Design review of a minibinder against a cyanobacterial aldolase

The target is the bifunctional 4-hydroxy-2-oxoglutarate aldolase/2-dehydro-3-deoxy-phosphogluconate aldolase from Cyanophyceae.

Target sequence: MTPEQWISLLKEQRAIAIIRATDAGIAVRMAETAIYAGMKLIEVTWNRECTAQVIDHLTQAYPDCVIGTGTILSVADLEGAIAAGAKFAFSPHMDIDLIQMGHLCNLPLVPGALSPTEIVTAWRAGATTIKVFPIKTMGGVEYLNCLRQPLGHIPLIPTGGVTLDSAFAFLKAGAIAVGMSSHLFPASLVAQNQWDLLSERAIAFMHRINQQHLL

Starting binder, 93 residues: SMKGLSGKERKEMRKKIRVEIKFAKILIVRLKALRKELLAKARGFRRLSKASSSRRDKAFNASISAKHFRIAARFKDMIAHLKVVLAELKAML

A model of the two together, with the target as the first chain:
Amino acid sequence: MTPEQWISLLKEQRAIAIIRATDAGIAVRMAETAIYAGMKLIEVTWNRECTAQVIDHLTQAYPDCVIGTGTILSVADLEGAIAAGAKFAFSPHMDIDLIQMGHLCNLPLVPGALSPTEIVTAWRAGATTIKVFPIKTMGGVEYLNCLRQPLGHIPLIPTGGVTLDSAFAFLKAGAIAVGMSSHLFPASLVAQNQWDLLSERAIAFMHRINQQHLL
Amino acid sequence: SMKGLSGKERKEMRKKIRVEIKFAKILIVRLKALRKELLAKARGFRRLSKASSSRRDKAFNASISAKHFRIAARFKDMIAHLKVVLAELKAML
């Protein structure tokens, strides 16, 4: 996928569902809940051999969705993600070798950063988009506003503690998209098998995002 | 394009291109080795499937074989892409 295609997808979708699960079956069910709510960008956290199986399954089962991975820490992790059929990858940190491998492989690699120096370093290394993580810990939307004053030309994806309400505020503040995990899938609701409620929450969230995008 | 660059600027640009060439070559070698291993496994499970007397074991081994061939095909496509990128980088020197 080209950088231009990646930017276009982020602008269209505005939200990435981040699936963090201990079990492959639960990970698939969480991904399906997001997909049926209209989310097209699905990140499955890279933590176990079963993550590769989940990505391979979802990529085949949902060819109209864009299935990727996150928590890529090394070149070996990124090789495994390519083998699984991931269409994009996120890392929690800035790594020039991962950014370069993403470019060489035509695979969007989104580095994590916090400070202006890290963001500019990743941008100059050729990153198309940069994850600001963990955004809540740094002050949330107010921190994004501060970053965008001098760096508003760099596409940023706030991640970490993004709530259903704050997602809207981040997008209004100029984030290209947001990364959503625990607030999209509260651990208590997942553990209690409250899938109808999780589906209703995801549908309502996407409806709100889509209405406000049109305005 | 190196046209319009100083001699020092051209030297720096060529250094960066050579680093990218080296990284692309290393990645091609790694992906080829991984693909060779995957193909060997895929063919092995295909043989086990053909030799299976149980319908369940036949289907299971065929499924594993098909998965390894699919992954090997993804590496084949990536290697082909990287070879094109490598040729383009070499042409810039």

The site is mostly helical. It includes the target's nonpolar Ile82, Ala83, Met101, Leu104 and Cys105 and its acidic Asp56 and Glu79, which the binder faces with two helices. Every structure and binding effect described here is computed rather than measured. Each mutant is made from and compared with the reference, the best design so far, initially the starting binder.

The first mutant carries A24I, on the binder's first helix, where alanine rests against target Leu104. Once A24I is introduced, the design is predicted to bind more weakly. No reliable bound structure emerges, but the branched isoleucine may be too large for the space.

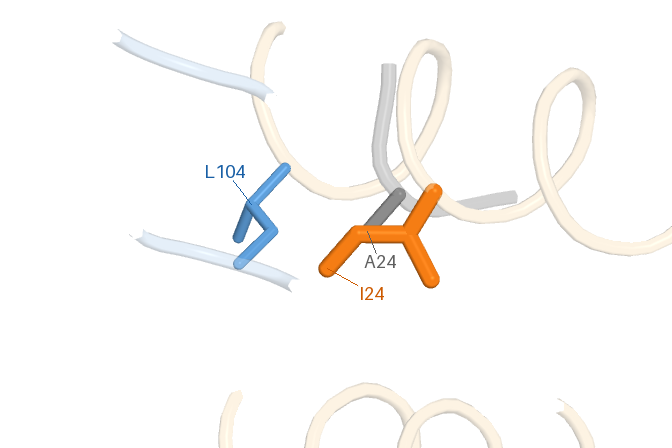
A24I beside target Leu104, with the old side chain in gray, the new one in orange and the target in blue. The close-ups each come from a single predicted structure, whose polar contacts are dashed; the description keeps to bonds found in a majority of the models.

R74L alters the second helix, where binder Arg74 forms a salt bridge with target Asp56, hydrogen bonds to the backbone of Ala83 and Ala84, and touches Gly85. Predicted binding is greatly weakened relative to the reference. The mutant's placement is uncertain, but leucine can supply neither the charge nor the hydrogen bonds, which probably explains the loss.

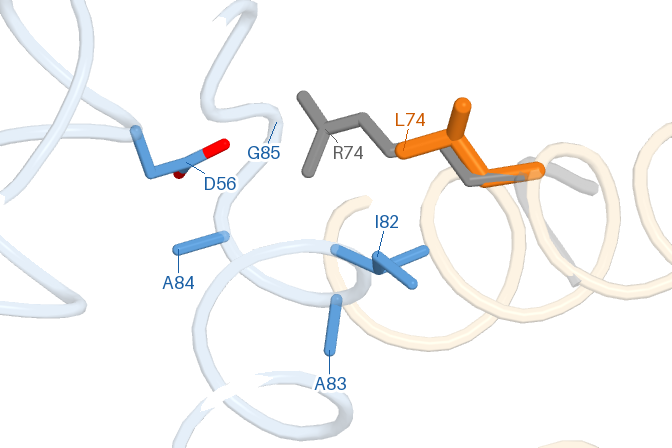
R74L overlaid on the reference pose, with target Asp56, Ala83, Ala84 and Gly85.

R74V and F75Y replace that arginine and the adjacent phenylalanine, which lies against target Ile82 and Ala83. In silico, the pair should lower affinity sharply. Losing the arginine's polar bonds could suffice, so the effect of the tyrosine hydroxyl is unknown.

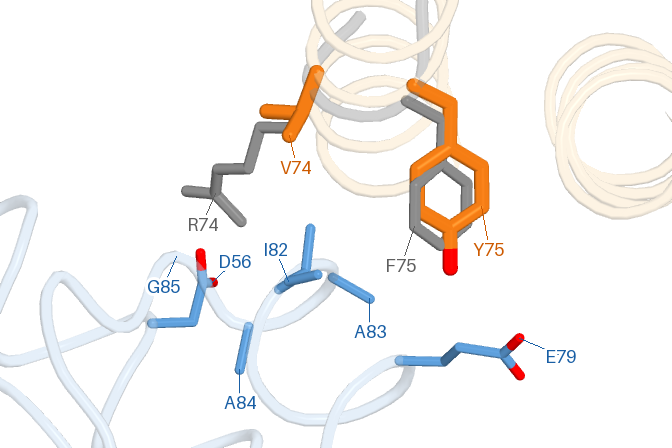
R74V and F75Y overlaid on the reference pose, with target Asp56, Glu79 and Ile82 through Gly85.

R70H and I71Y also sit on the second helix. Binder Arg70 pairs with target Asp56 and touches Gln60, while binder Ile71 meets target Ala83. With both edits, the binder is expected to hold less tightly. Histidine is short and mostly neutral, and tyrosine may crowd the interface, but neither explanation is tested alone.

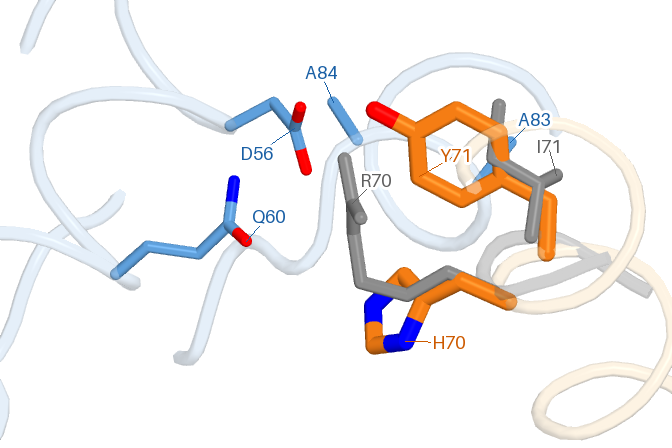
R70H and I71Y overlaid on the reference pose, with target Asp56, Gln60, Ala83 and Ala84.

F23K replaces a first-helix ring that lies across target Asp97, Gln100, Met101 and Leu104. The prediction is weaker binding than the reference. Lysine could in principle pair with Asp97, but any such attraction apparently fails to make up for a broad nonpolar face.

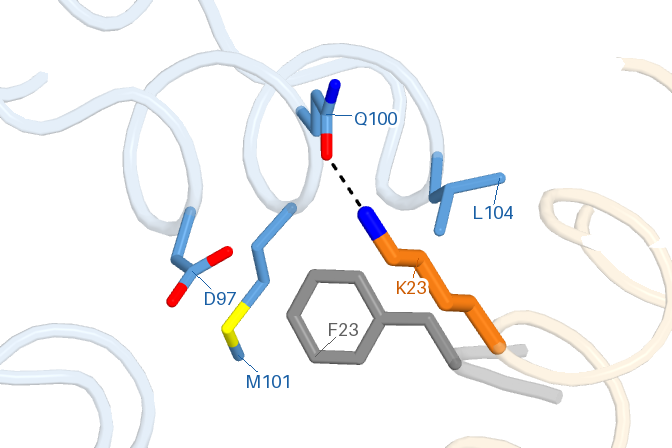
F23K with target Asp97, Gln100, Met101 and Leu104.

I71F and R74A change the binder's isoleucine at target Ala83 and its arginine linking target Asp56 to the nearby backbone. Computed affinity falls steeply. Alanine cannot make that link, the likely main cause, and the phenylalanine's share cannot be separated.

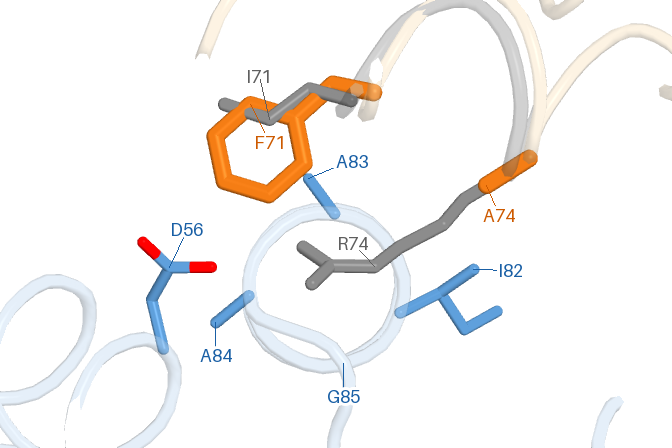
I71F and R74A overlaid on the reference pose, with target Asp56 and Ile82 through Gly85.

H81T edits a second-helix histidine that hydrogen bonds to the backbone of target Leu104 and touches Cys105 and Asn106. With threonine in place, the design becomes a weaker binder in the model. The shorter side chain probably cannot reach that backbone.

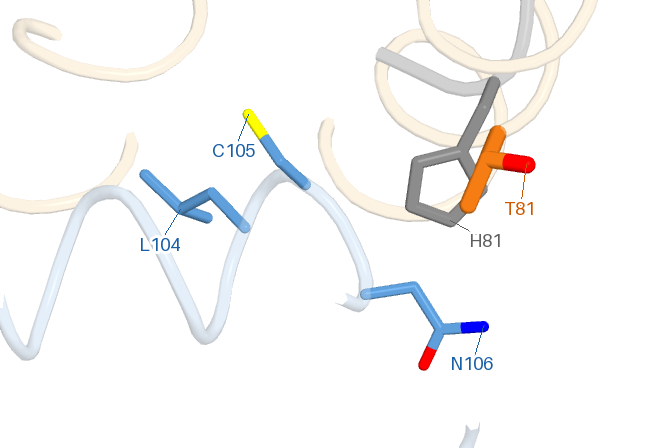
H81T with target Leu104, Cys105 and Asn106.

A24I returns with R74Q, altering the binder's contact with target Leu104 and its polar bonds to Asp56, Ala83 and Ala84. Binding is predicted to be far weaker than the reference. The drop exceeds that for A24I alone, suggesting that glutamine's polarity is no substitute for arginine's charge and reach.

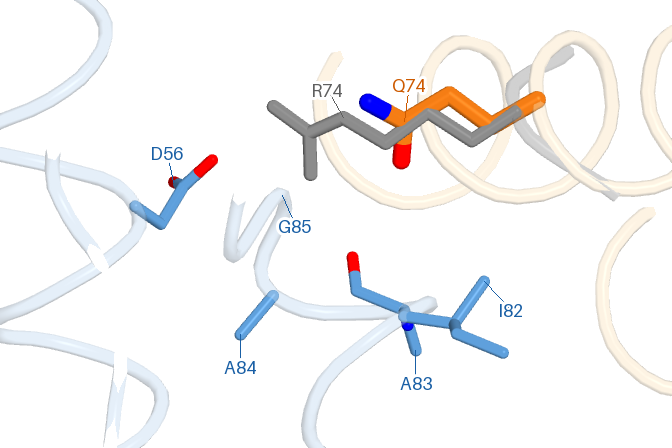
R74Q overlaid on the reference pose, with target Asp56, Ala83, Ala84 and Gly85.

L27F and R30A lie on the first helix, where the leucine touches target Met101 and the arginine forms a salt bridge with target Glu79. In silico, they should reduce affinity greatly. Alanine cannot keep the salt bridge and phenylalanine may fit poorly, so either or both could be responsible.

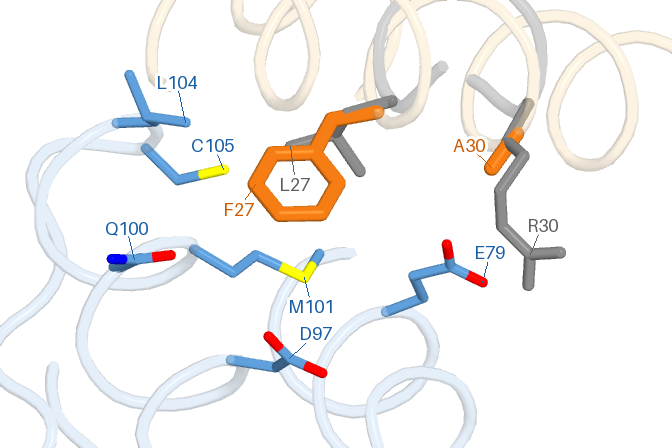
L27F and R30A with target residues including Glu79, Met101 and Leu104.

E20K reverses the charge of a first-helix residue that only grazes target Gln100, and H81F replaces the histidine bonded to the backbone of target Leu104. Once both are introduced, modelled binding weakens. Phenylalanine cannot make that hydrogen bond, which fits the H81T result, though the charge reversal may contribute.

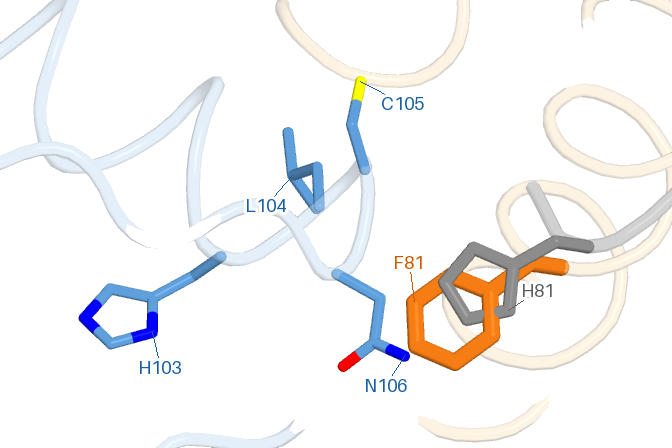
H81F with target His103, Leu104, Cys105 and Asn106.

F23H swaps the binder ring covering target Asp97, Gln100, Met101 and Leu104 for a smaller, polar one. The computed call is weakened binding relative to the reference. Taken with F23K, this suggests that the position needs hydrophobic surface and that a ring alone is insufficient.

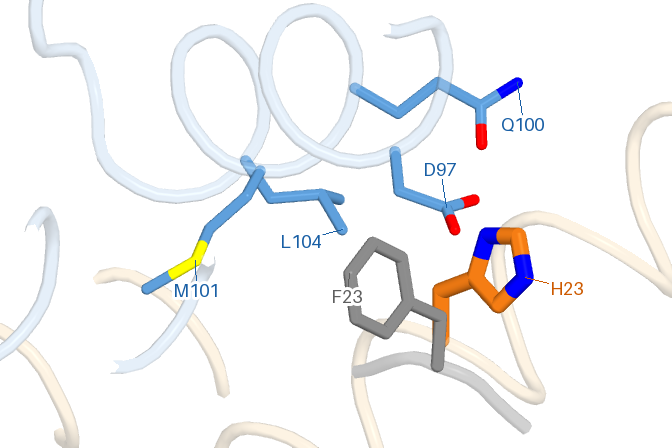
F23H with target Asp97, Gln100, Met101 and Leu104.

R70N and F75Q put amides in place of the binder's arginine at target Asp56 and Gln60 and its phenylalanine at target Ile82 and Ala83. By calculation, the pair should lower affinity. A lost salt bridge is a plausible cause, as is reduced nonpolar contact. As with all the preceding mutants, there is no dependable bound structure to confirm a reason, and the edits are not kept.

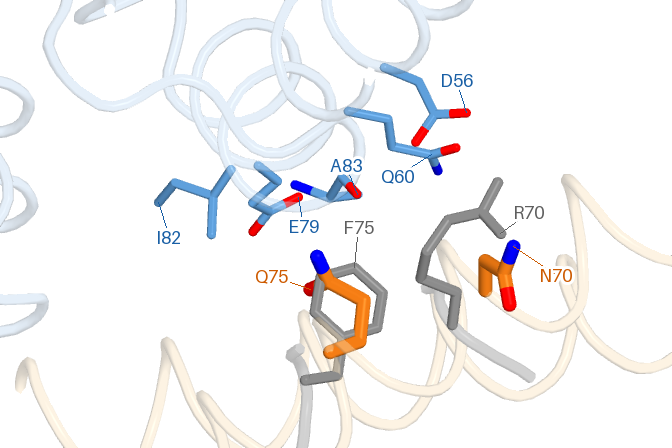
R70N and F75Q with target Asp56, Gln60, Glu79, Ile82 and Ala83.

R74T and F75W shorten the binder side chain that bonds to target Asp56, Ala83 and Ala84, and enlarge the ring against target Ile82 and Ala83. Together they make a much weaker predicted binder. Tryptophan's role is unresolved, but every mutant lacking Arg74 suffers a large loss, pointing to the arginine as the common cause.

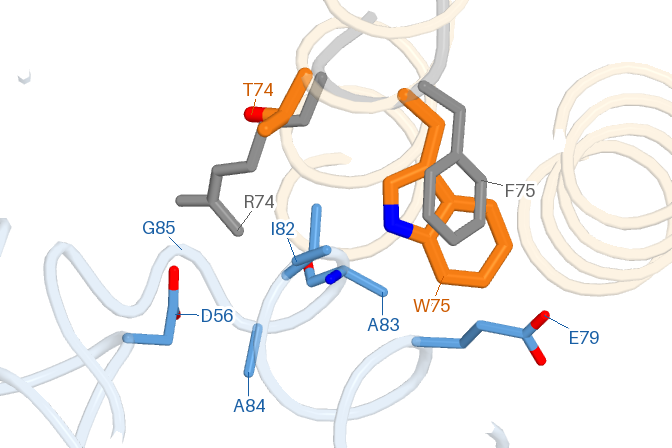
R74T and F75W with target Asp56, Glu79 and Ile82 through Gly85.

L31F and K67F place a phenylalanine on each helix. Binder Leu31 has no consistent target contact, and binder Lys67 only brushes target Gln53 and Asp56. Predicted binding is greatly improved, and this mutant becomes the reference. Binder Phe31 lies against target Glu79, Met101 and Cys105, and binder Phe67 against target Ala52, Gln53 and Asp56. Elsewhere, binder Arg74 gains packing against target Ala84, while binder Phe75 loses contact with target Ile82. The rings probably help by covering surface that was little used, though neither can be credited individually.

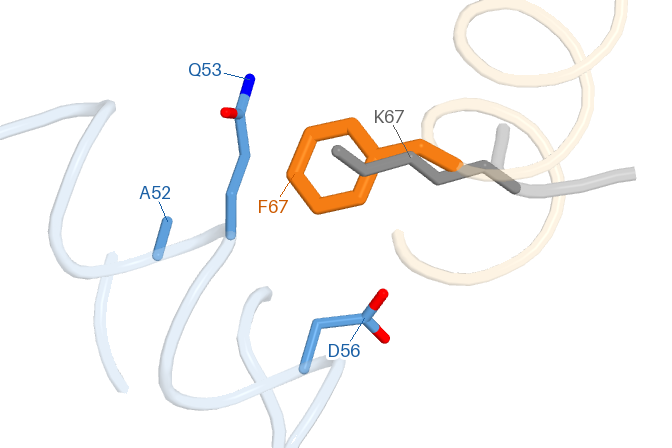
K67F with target Ala52, Gln53 and Asp56.

R70L is made in this new reference, where binder Arg70 forms a salt bridge with target Asp56 and both touches and hydrogen bonds to Gln60. In silico, the edit should cut affinity severely, and it is dropped. The mutant cannot be placed reliably, but leucine can make neither polar bond. The earlier mutants with histidine or asparagine here are also consistent with a need for a long, charged side chain.

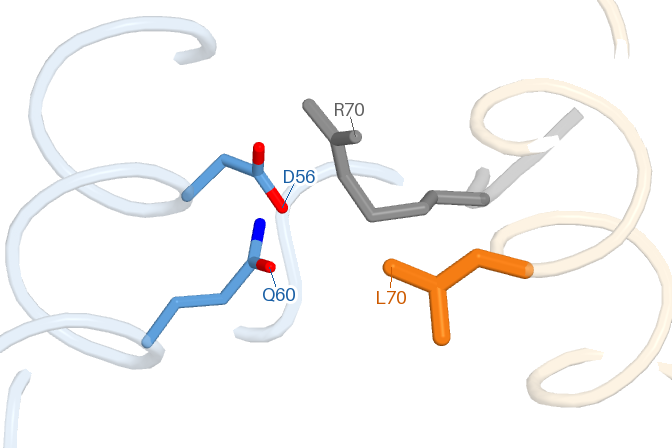
R70L with target Asp56 and Gln60.

F75V puts a smaller nonpolar residue in place of binder Phe75, which now contacts only target Ala83. Once F75V is introduced, the design is predicted to bind more tightly, and it becomes the reference. Valine keeps the Ala83 contact, and binder Arg74 now packs against that residue too. Binder Phe31 gains target Ile82 and loses Cys105. The smaller side chain may let its neighbors settle against the target. Tyrosine, glutamine and tryptophan appear here only alongside the loss of an arginine, so they do not test this idea.

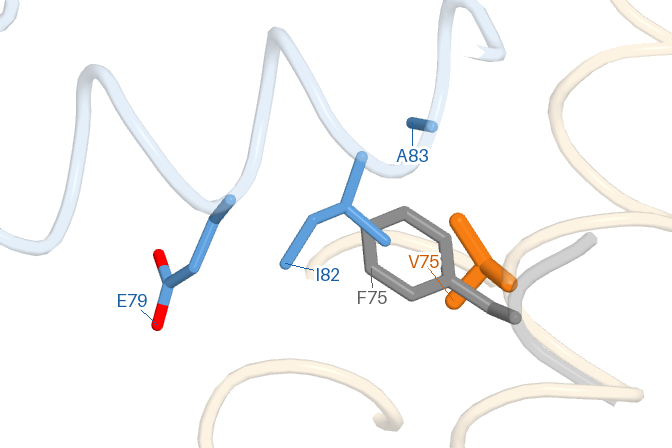
F75V with target Glu79, Ile82 and Ala83.

The best design overall carries L31F, K67F and F75V. Its interface is modelled with confidence, and its predicted binding is far better than that of the starting binder.

Final sequence: SMKGLSGKERKEMRKKIRVEIKFAKILIVRFKALRKELLAKARGFRRLSKASSSRRDKAFNASISAFHFRIAARVKDMIAHLKVVLAELKAML

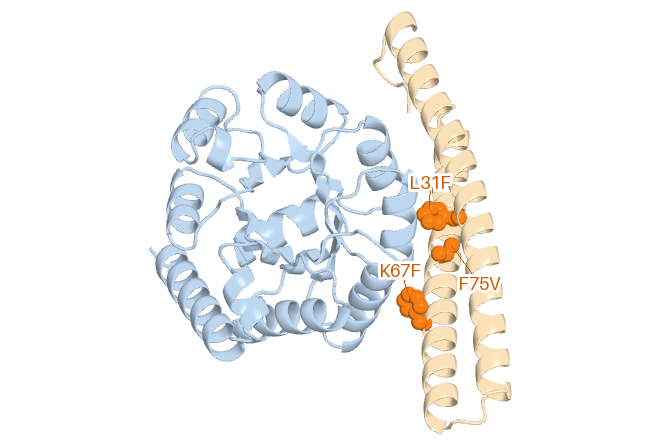
The final complex, with the target in pale blue, the binder in pale orange and the side chains from L31F, K67F and F75V as orange spheres.

The predictions favor arginine at binder positions 70 and 74, both paired with target Asp56, the first also bonding to Gln60 and the second to the backbone of Ala83 and Ala84. They also favor binder Phe23 over target Met101 and Leu104, and binder His81 for its backbone hydrogen bond. Binder Leu27 and Arg30, facing target Met101 and Glu79, are supported only as a pair, as are the rings at positions 31 and 67. Compact nonpolar side chains are preferred at positions 24 and 75, alanine and valine respectively, the latter shown only with Phe31 and Phe67 present. Binder Leu34, Ile71, Met78 and Leu82 add packing but are not tested individually. On this computed evidence, the things to avoid are neutral replacements for the arginines at Asp56, polar residues at 23, added bulk at 24 and side chains at 81 that cannot bond to the target's backbone.